# Side-chain swaps in a minibinder for a phage tail assembly protein

The target is a phage tail assembly protein.

Target sequence: MNKYLPINIVLQVAKEFDGKELTQLTMRPPTTNDVILSQHHATRVLADGSSHMNEAEAEMHLFAALTGTTREFIGQLEYYDYTQLGKGYDCFLLPLPQYAARCALLFPDSAMESHSPSSEASASESSATGLTTAES

Starting binder sequence: MSFREFLAEEIRYYIAEIRRDIATYRARKAAGESESEEGRRVDELFRARSRYLFRRLRLAIELYRAA

Structure prediction before any mutation:
Amino acid sequence: MNKYLPINIVLQVAKEFDGKELTQLTMRPPTTNDVILSQHHATRVLADGSSHMNEAEAEMHLFAALTGTTREFIGQLEYYDYTQLGKGYDCFLLPLPQYAARCALLFPDSAMESHSPSSEASASESSATGLTTAES
Amino acid sequence: MSFREFLAEEIRYYIAEIRRDIATYRARKAAGESESEEGRRVDELFRARSRYLFRRLRLAIELYRAA
Repeated sequence: MNKYLPINIVLQVAKEFDGKELTQLTMRPPTTNDVILSQHHATRVLADGSSHMNEAEAEMHLFAALTGTTREFIGQLEYYDYTQLGKGYDCFLLPLPQYAARCALLFPDSAMESHSPSSEASASESSATGLTTAES
Repeated sequence: MSFREFLAEEIRYYIAEIRRDIATYRARKAAGESESEEGRRVDELFRARSRYLFRRLRLAIELYRAA
């Protein structure tokens, strides 16, 4: 495995999002902008003109962005499931060799599916669904 | 599993992750991998990860004590 791939995280307790029951979340690799924007969302200007960043709020905004959900939805997760998102994010902070080993350990079904050539090709095409047809 | 037991496992998990990061960092440094521009970038990632893991560990400990 020579790149970061989305991690599928199975929820112990399914939750409703946009009228659909979600039994898993897919966390994409973070970009620098994902991190910076989440910190901005969690920063408040205090009465004395200084600013304060709430680290827990920043994390929830980040996970929402990475999973294609909302901060409100992330806040509704059972805490066990929330910590699994944290472990998924932790994997993306490792260099590629350690990422591959850790991801296979913590999320074996996700790593197995990502490694499949057929599954990898399908997943890539699904992710770019707006283009549906072009590549033949 | 109770919530306190779950948090105790979380604490052990984050301690183990921090220890693995320290070991990896030391092995990289011993192999001279920190001297290149790419190596310094990787070291910065480990520092950011360490701060994140420590925050997660601190939270787990605080919740465990409150439970």

Every structure and every effect on binding described here is computed, not measured.

## The helix ends near target Y79 and the acidic patch

Round 1 makes the swap L63M in the binder's second helix, where leucine rests against target Y79. The variant is about level with the starting design by the score, so the start remains the parent, the design on which further swaps are made. Methionine meets the same ring, suggesting that either hydrophobic side chain can serve here.

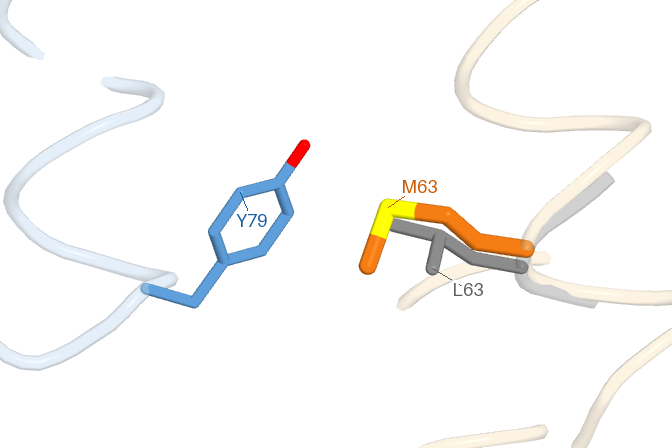
L63M beside target Y79, with the old side chain in gray, the new one in orange and the target in blue. The close-ups each come from a single predicted structure, whose polar contacts are dashed; only those that persist from model to model count as bonds in the text.

Round 2 combines F6Y and L63I. Binder F6, in the first helix, nestles against target Y79, Y80 and T83, while L63 also touches Y79. The pair is inferior by the score and is dropped. No reliable bound arrangement emerges, so contacts cannot show whether the added hydroxyl or the branched isoleucine is responsible.

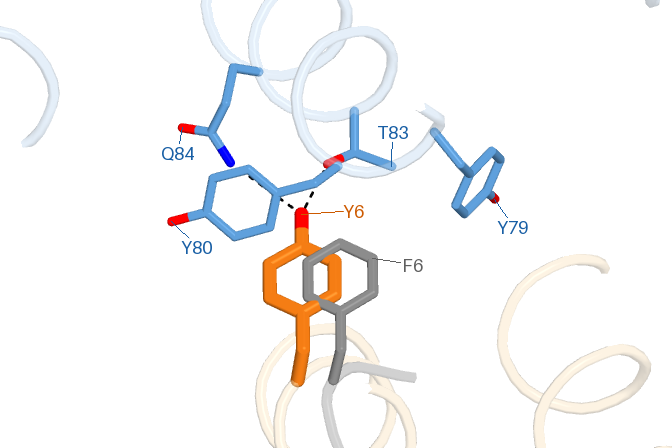
F6Y among target Y79, Y80, T83 and Q84.

In round 3, Y14K replaces a tyrosine that grazes target T83, K87 and D90, and R55H replaces an arginine that forms salt bridges with target E55 and E59. By the score, the result is far inferior to the parent, and its placement is uncertain. Short, mostly neutral histidine may fail to replace the bridges, or lysine may be repelled by target K87.

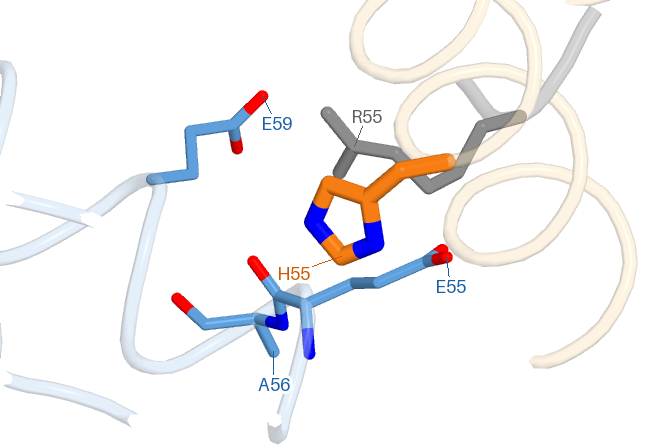
R55H near target E55, A56 and E59.

Round 4 pairs L7Y with L63A. Both leucines lie by target Y79, which L7 only brushes and L63 contacts more fully. This variant is inferior by the score, and the parent stands. Its position on the target is unresolved, but alanine plausibly gives up packing that the new tyrosine does not restore.

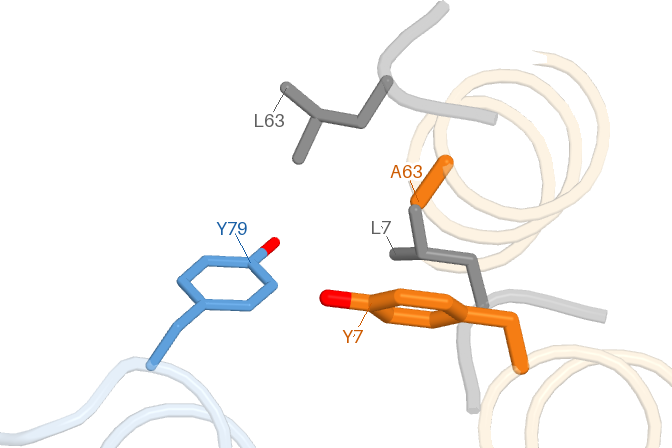
L7Y and L63A around target Y79.

## Around target L93, L94 and P95

Round 5 tests F46Y, at a second-helix phenylalanine that leans on P95 in a target loop. The swap is far superior by the score, and the variant becomes the parent. Tyrosine covers target L94 as well as P95. Elsewhere, binder Y52 gains packing against target G86, and binder E17 loses its packing against target R102 while keeping their salt bridge.

The only chemical difference is a hydroxyl, for which no hydrogen bond to the target appears. A ring with a polar tip may seat better at this edge of the interface, although the contacts do not fully explain so large a gain.

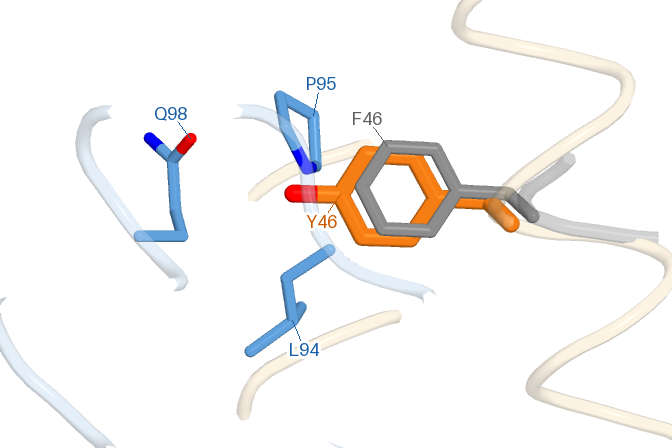
F46Y beside target L94, P95 and Q98.

Round 6 introduces R20M and D21E. Binder R20 sits near the like charge of target R102, and D21 just reaches target L94. By the score the variant is inferior, so neither swap is kept. M20 only skims R102, and E21 finds no lasting partner. Some contacts form elsewhere, but binder R49 loses its hydrogen bond to the backbone of target D90, among other losses. These shifts may outweigh any relief of charge repulsion.

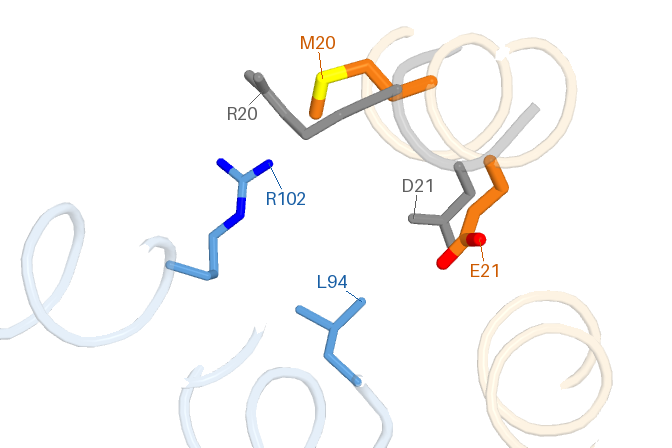
R20M and D21E with target L94 and R102.

Round 7 enlarges an alanine at the fringe of target L93 through A48I. The score is essentially unchanged, and the parent keeps alanine. Isoleucine does settle against L93, but binder Y52 loses its packing with target G86, so one contact may simply be traded for another.

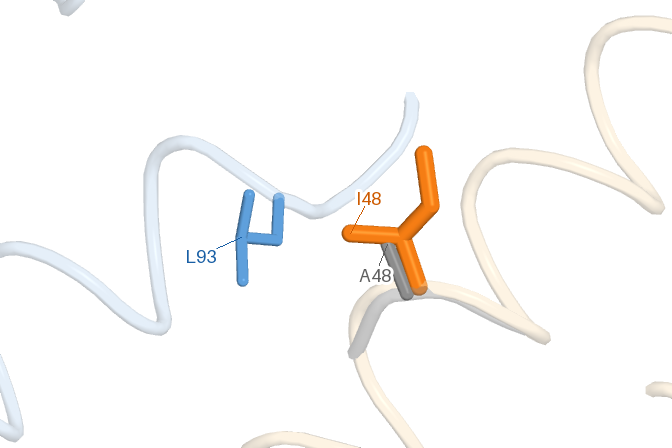
A48I next to target L93.

Round 8 brings V42I and L45M. Binder V42 lies against target P95, while L45 makes only glancing contact with target Y4, L93, L94 and P95. The combination is superior by the score, and both swaps join Y46 in the parent. I42 stays on P95, and M45 now rests on L94 and P95. Longer hydrophobic side chains probably cover this nonpolar loop more fully, though neither swap can be credited alone.

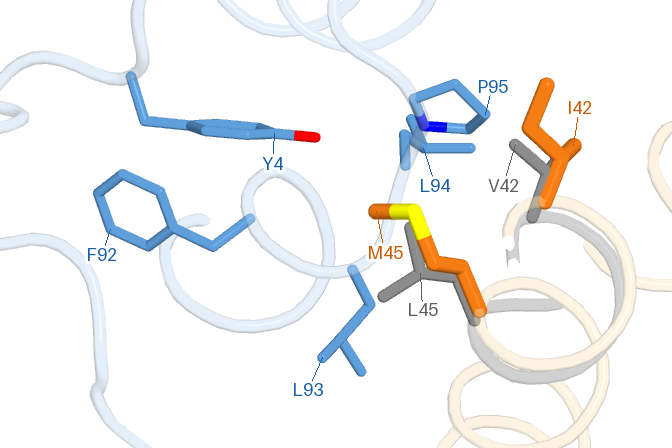
V42I and L45M with target Y4, F92, L93, L94 and P95.

## The charged residues around target K87 and D90

In round 9, Y14R changes a residue lightly touching target K87 and D90, and D21E changes one lightly touching target L94. The variant proves far inferior by the score and is discarded. It has no dependable bound position. Both variants with a positive charge at binder position 14 fare poorly, perhaps because K87 is near, but D21E also appears in an earlier inferior pair.

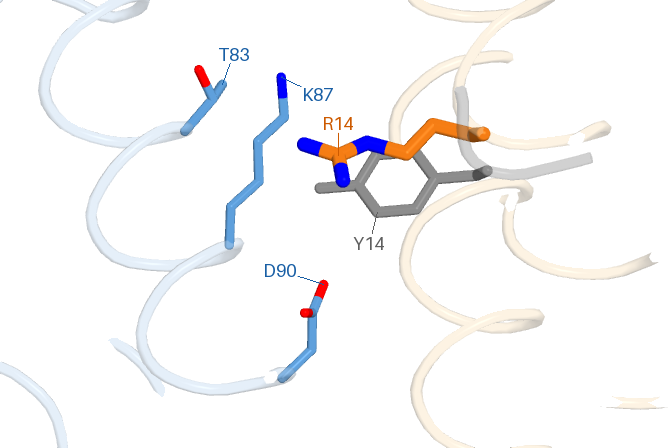
Y14R laid onto the parent's pose, near target T83, K87 and D90.

Round 10 alters two salt-bridging residues with E17K and R56K. Binder E17 pairs with target R102, despite lying near the acidic target D90, and R56 pairs with target E59. The outcome is far inferior by the score, leaving the parent in place. The model cannot place this variant with confidence. K17 would likely repel R102, and K56, although still positive, may not reproduce arginine's reach.

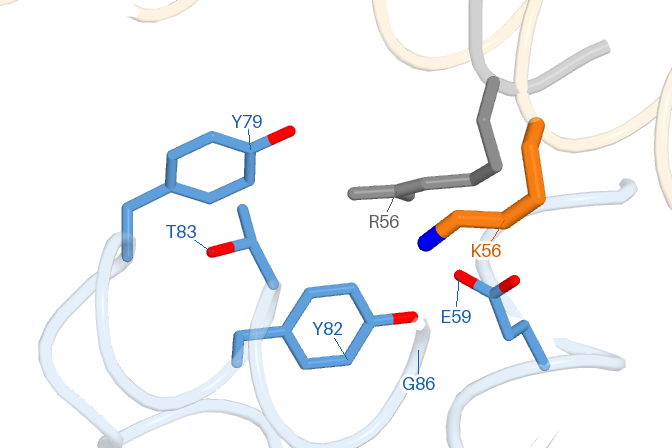
R56K with target E59, Y79, Y82, T83 and G86.

Round 11 joins Y13W to L53H. Binder Y13 lies against target K87 and L106, and L53 against target D90. Far inferior by the score, this variant is set aside. W13 retains only K87, while H53 keeps its packing and adds a hydrogen bond to D90. Binder Y52 gains a hydrogen bond to the backbone of target G86 but loses packing with target E59. Tryptophan's bulk, or the cost of burying a polar histidine, may outweigh the new bonds.

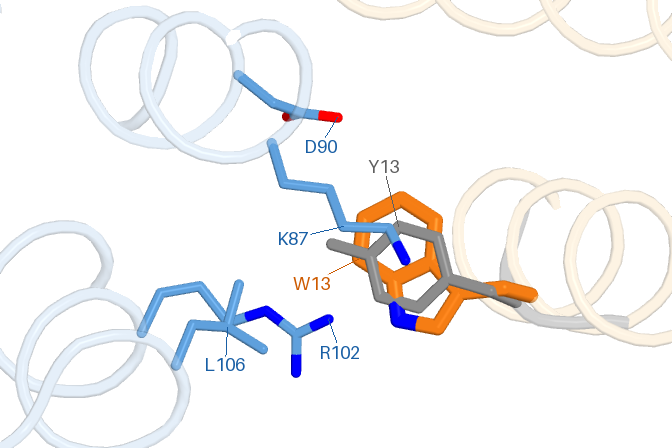
Y13W among target K87, D90, R102 and L106.

Round 12 applies Y13H alone to the same tyrosine beside target K87 and L106. The score puts it on a par with the parent, which keeps Y13. Histidine holds K87 and lets go of L106. That contact therefore seems dispensable, and its loss is unlikely to explain round 11.

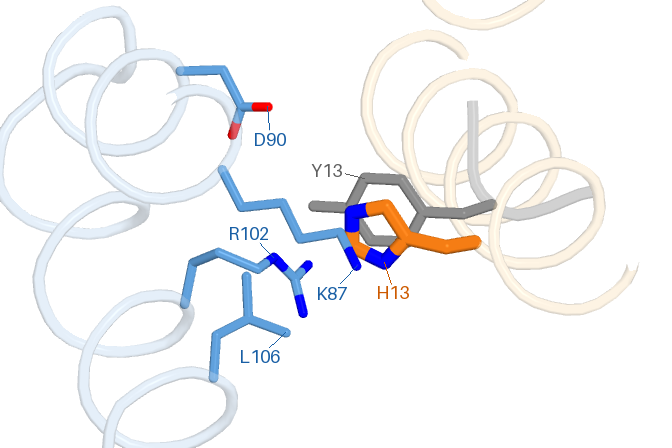
Y13H among target K87, D90, R102 and L106.

Round 13 makes E10R and L63V. Binder E10 touches target T83 and forms a salt bridge with target K87, while L63 touches target Y79. By the score the pair is far inferior, and it is not retained. V63 still reaches Y79, and R10 now hydrogen-bonds to that tyrosine, but the K87 bridge is gone. Despite new contacts elsewhere, a salt bridge between binder R49 and target D90 also disappears. Losing these charge pairs is a plausible cause, though valine may contribute.

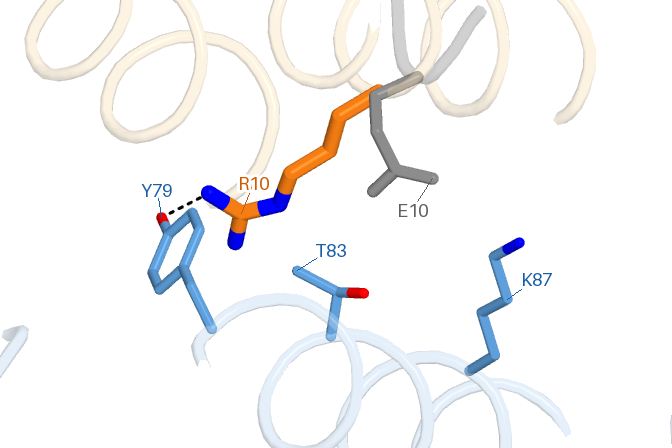
E10R with target Y79, T83 and K87.

Round 14 couples E10G, at the partner of target K87, with R49Y. Binder R49 forms both a salt bridge and a backbone hydrogen bond with target D90, and it lies along target L93 and L94. The variant is far inferior by the score and is dropped. No trustworthy pose results. Neither new residue can form a salt bridge, and glycine may also loosen the first helix.

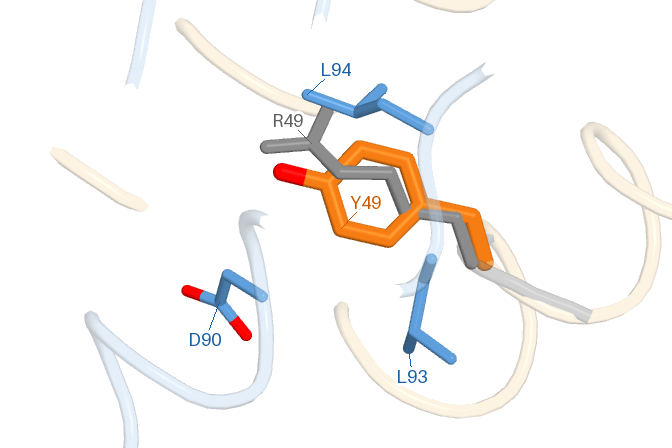
R49Y beside target D90, L93 and L94.

Round 15 revisits these partners of target K87 and D90 with E10D and R49F. Again the result is far inferior by the score, and the parent is unchanged. The bound arrangement stays uncertain even though aspartate preserves the negative charge. An aromatic ring may be unable to do arginine's polar work at position 49, but aspartate could also be too short.

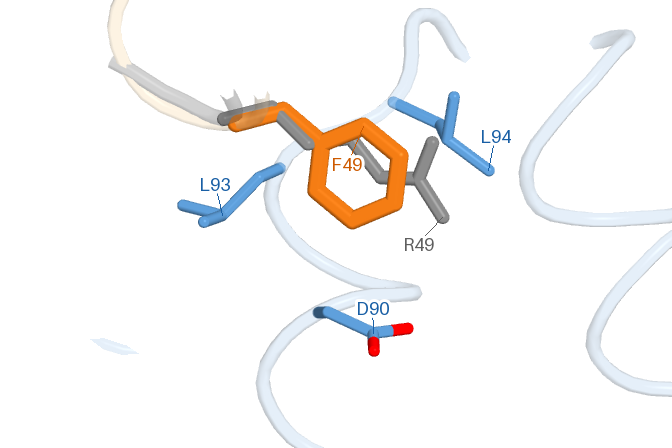
R49F laid onto the parent's pose, by target D90, L93 and L94.

## The flanks at target E55, E59 and R102

Round 16 makes R55Y and L59M. Binder R55 lies against target E55 and bridges to both target E55 and E59, whereas binder L59 scarcely reaches target Y79. This pair is superior by the score, and both swaps enter the parent. Y55 lies against the two glutamates, and M59 has no persistent target contact. A ring covering their nonpolar stems may more than replace the salt bridges, although an indirect benefit from methionine cannot be excluded.

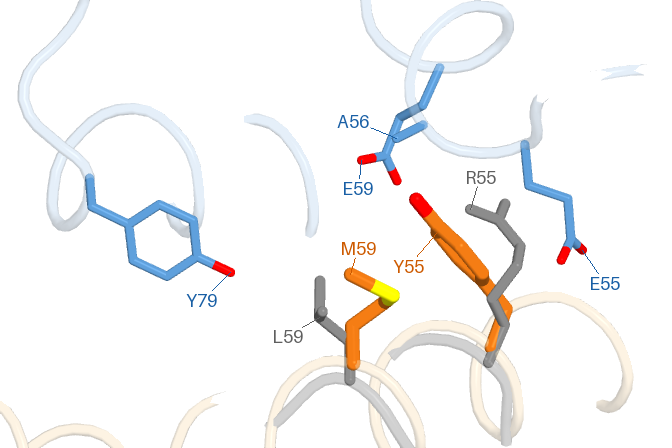
R55Y and L59M with target E55, A56, E59 and Y79.

In round 17, E17T replaces the salt-bridge partner of target R102, and Y46H replaces the ring on target L94 and P95. The score rates the variant far inferior, so it goes no further. Neither new residue keeps a steady hold on the target. Binder Y13 gains a hydrogen bond to R102, apparently too little to offset the loss of both a charge pair and loop packing.

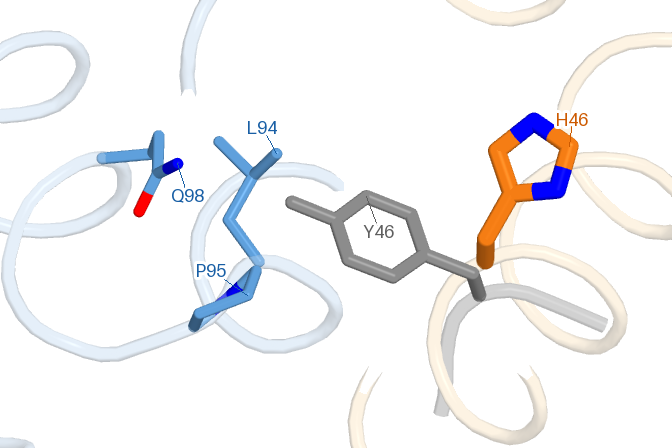
Y46H near target L94, P95 and Q98.

Round 18 tries E9Y and Y55W. Binder E9 has no regular target partner, and Y55 rests on target E55 and E59. The variant is inferior by the score, and the parent stays. Y9 grazes target K87, while W55 keeps both glutamate contacts, reaches target A56 and hydrogen-bonds to E55. These added contacts do not explain the decline.

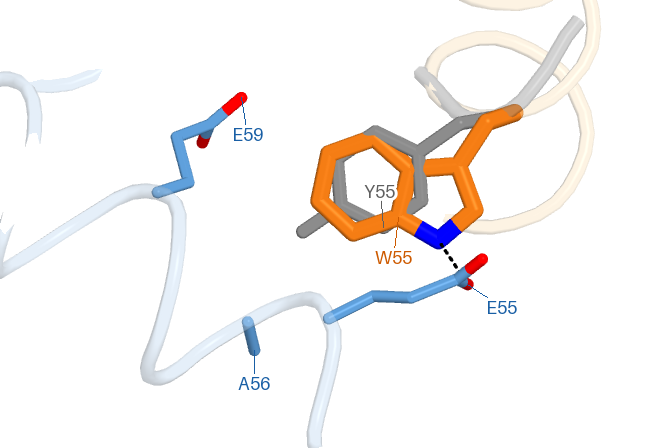
Y55W with target E55, A56 and E59.

Round 19 combines E17L and R58E, at residues that form salt bridges with target R102 and E55, respectively. The pair is far inferior by the score and is not adopted. Its pose is unresolved, but the likely costs are that leucine cannot pair with R102 and that the new glutamate faces another negative charge.

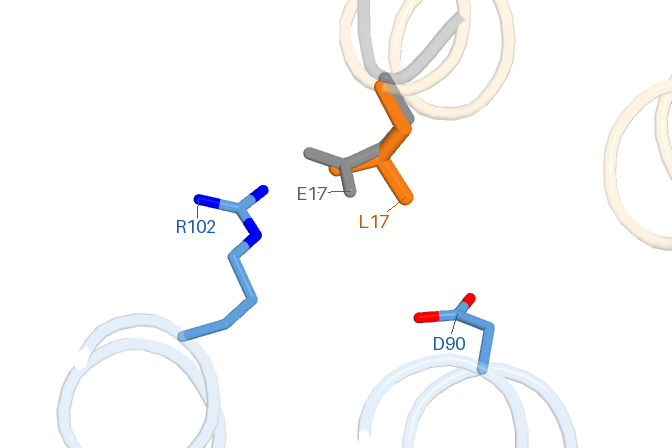
E17L laid onto the parent's pose, near target D90 and R102.

## The interface as a whole

The best design is the parent established in round 16. It carries V42I, L45M, F46Y, R55Y and L59M, is far superior to the start by the score, and has a confidently predicted interface.

Final binder sequence: MSFREFLAEEIRYYIAEIRRDIATYRARKAAGESESEEGRRIDEMYRARSRYLFYRLRMAIELYRAA

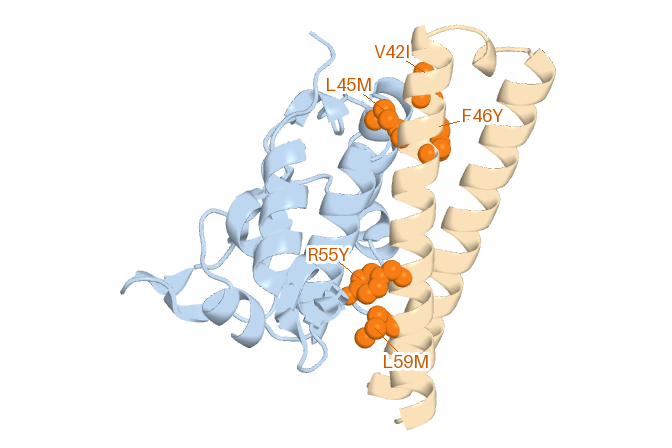
The final complex, with the target in pale blue, the binder in pale orange and the side chains that differ from the start as orange spheres.

The predictions favor a binder that covers the target's L94 and P95 loop. Tyrosine at binder position 46 has the clearest support, with hydrophobic I42 and M45 favored as a pair. At the other end, binder F3, F6 and L63 gather around target Y79, and methionine is tolerated at 63. Between these sites, binder Y52 spans target E59, G86, Y89, D90 and L93, and binder Y55, favored together with M59, covers target E55 and E59.

The predictions also favor keeping complementary charges: binder E10 with target K87, binder E17 with target R102, binder R49 with target D90, and binder R56 and R58 with target E59 and E55. The changes to avoid, all inferred from paired swaps, include reversing or removing these charges, placing a ring at binder position 49 or a positive charge at 14, shortening the side chain at 63, and using histidine at 46, 53 or 55. Extra bulk or an extra hydrogen bond does not by itself ensure better predicted binding.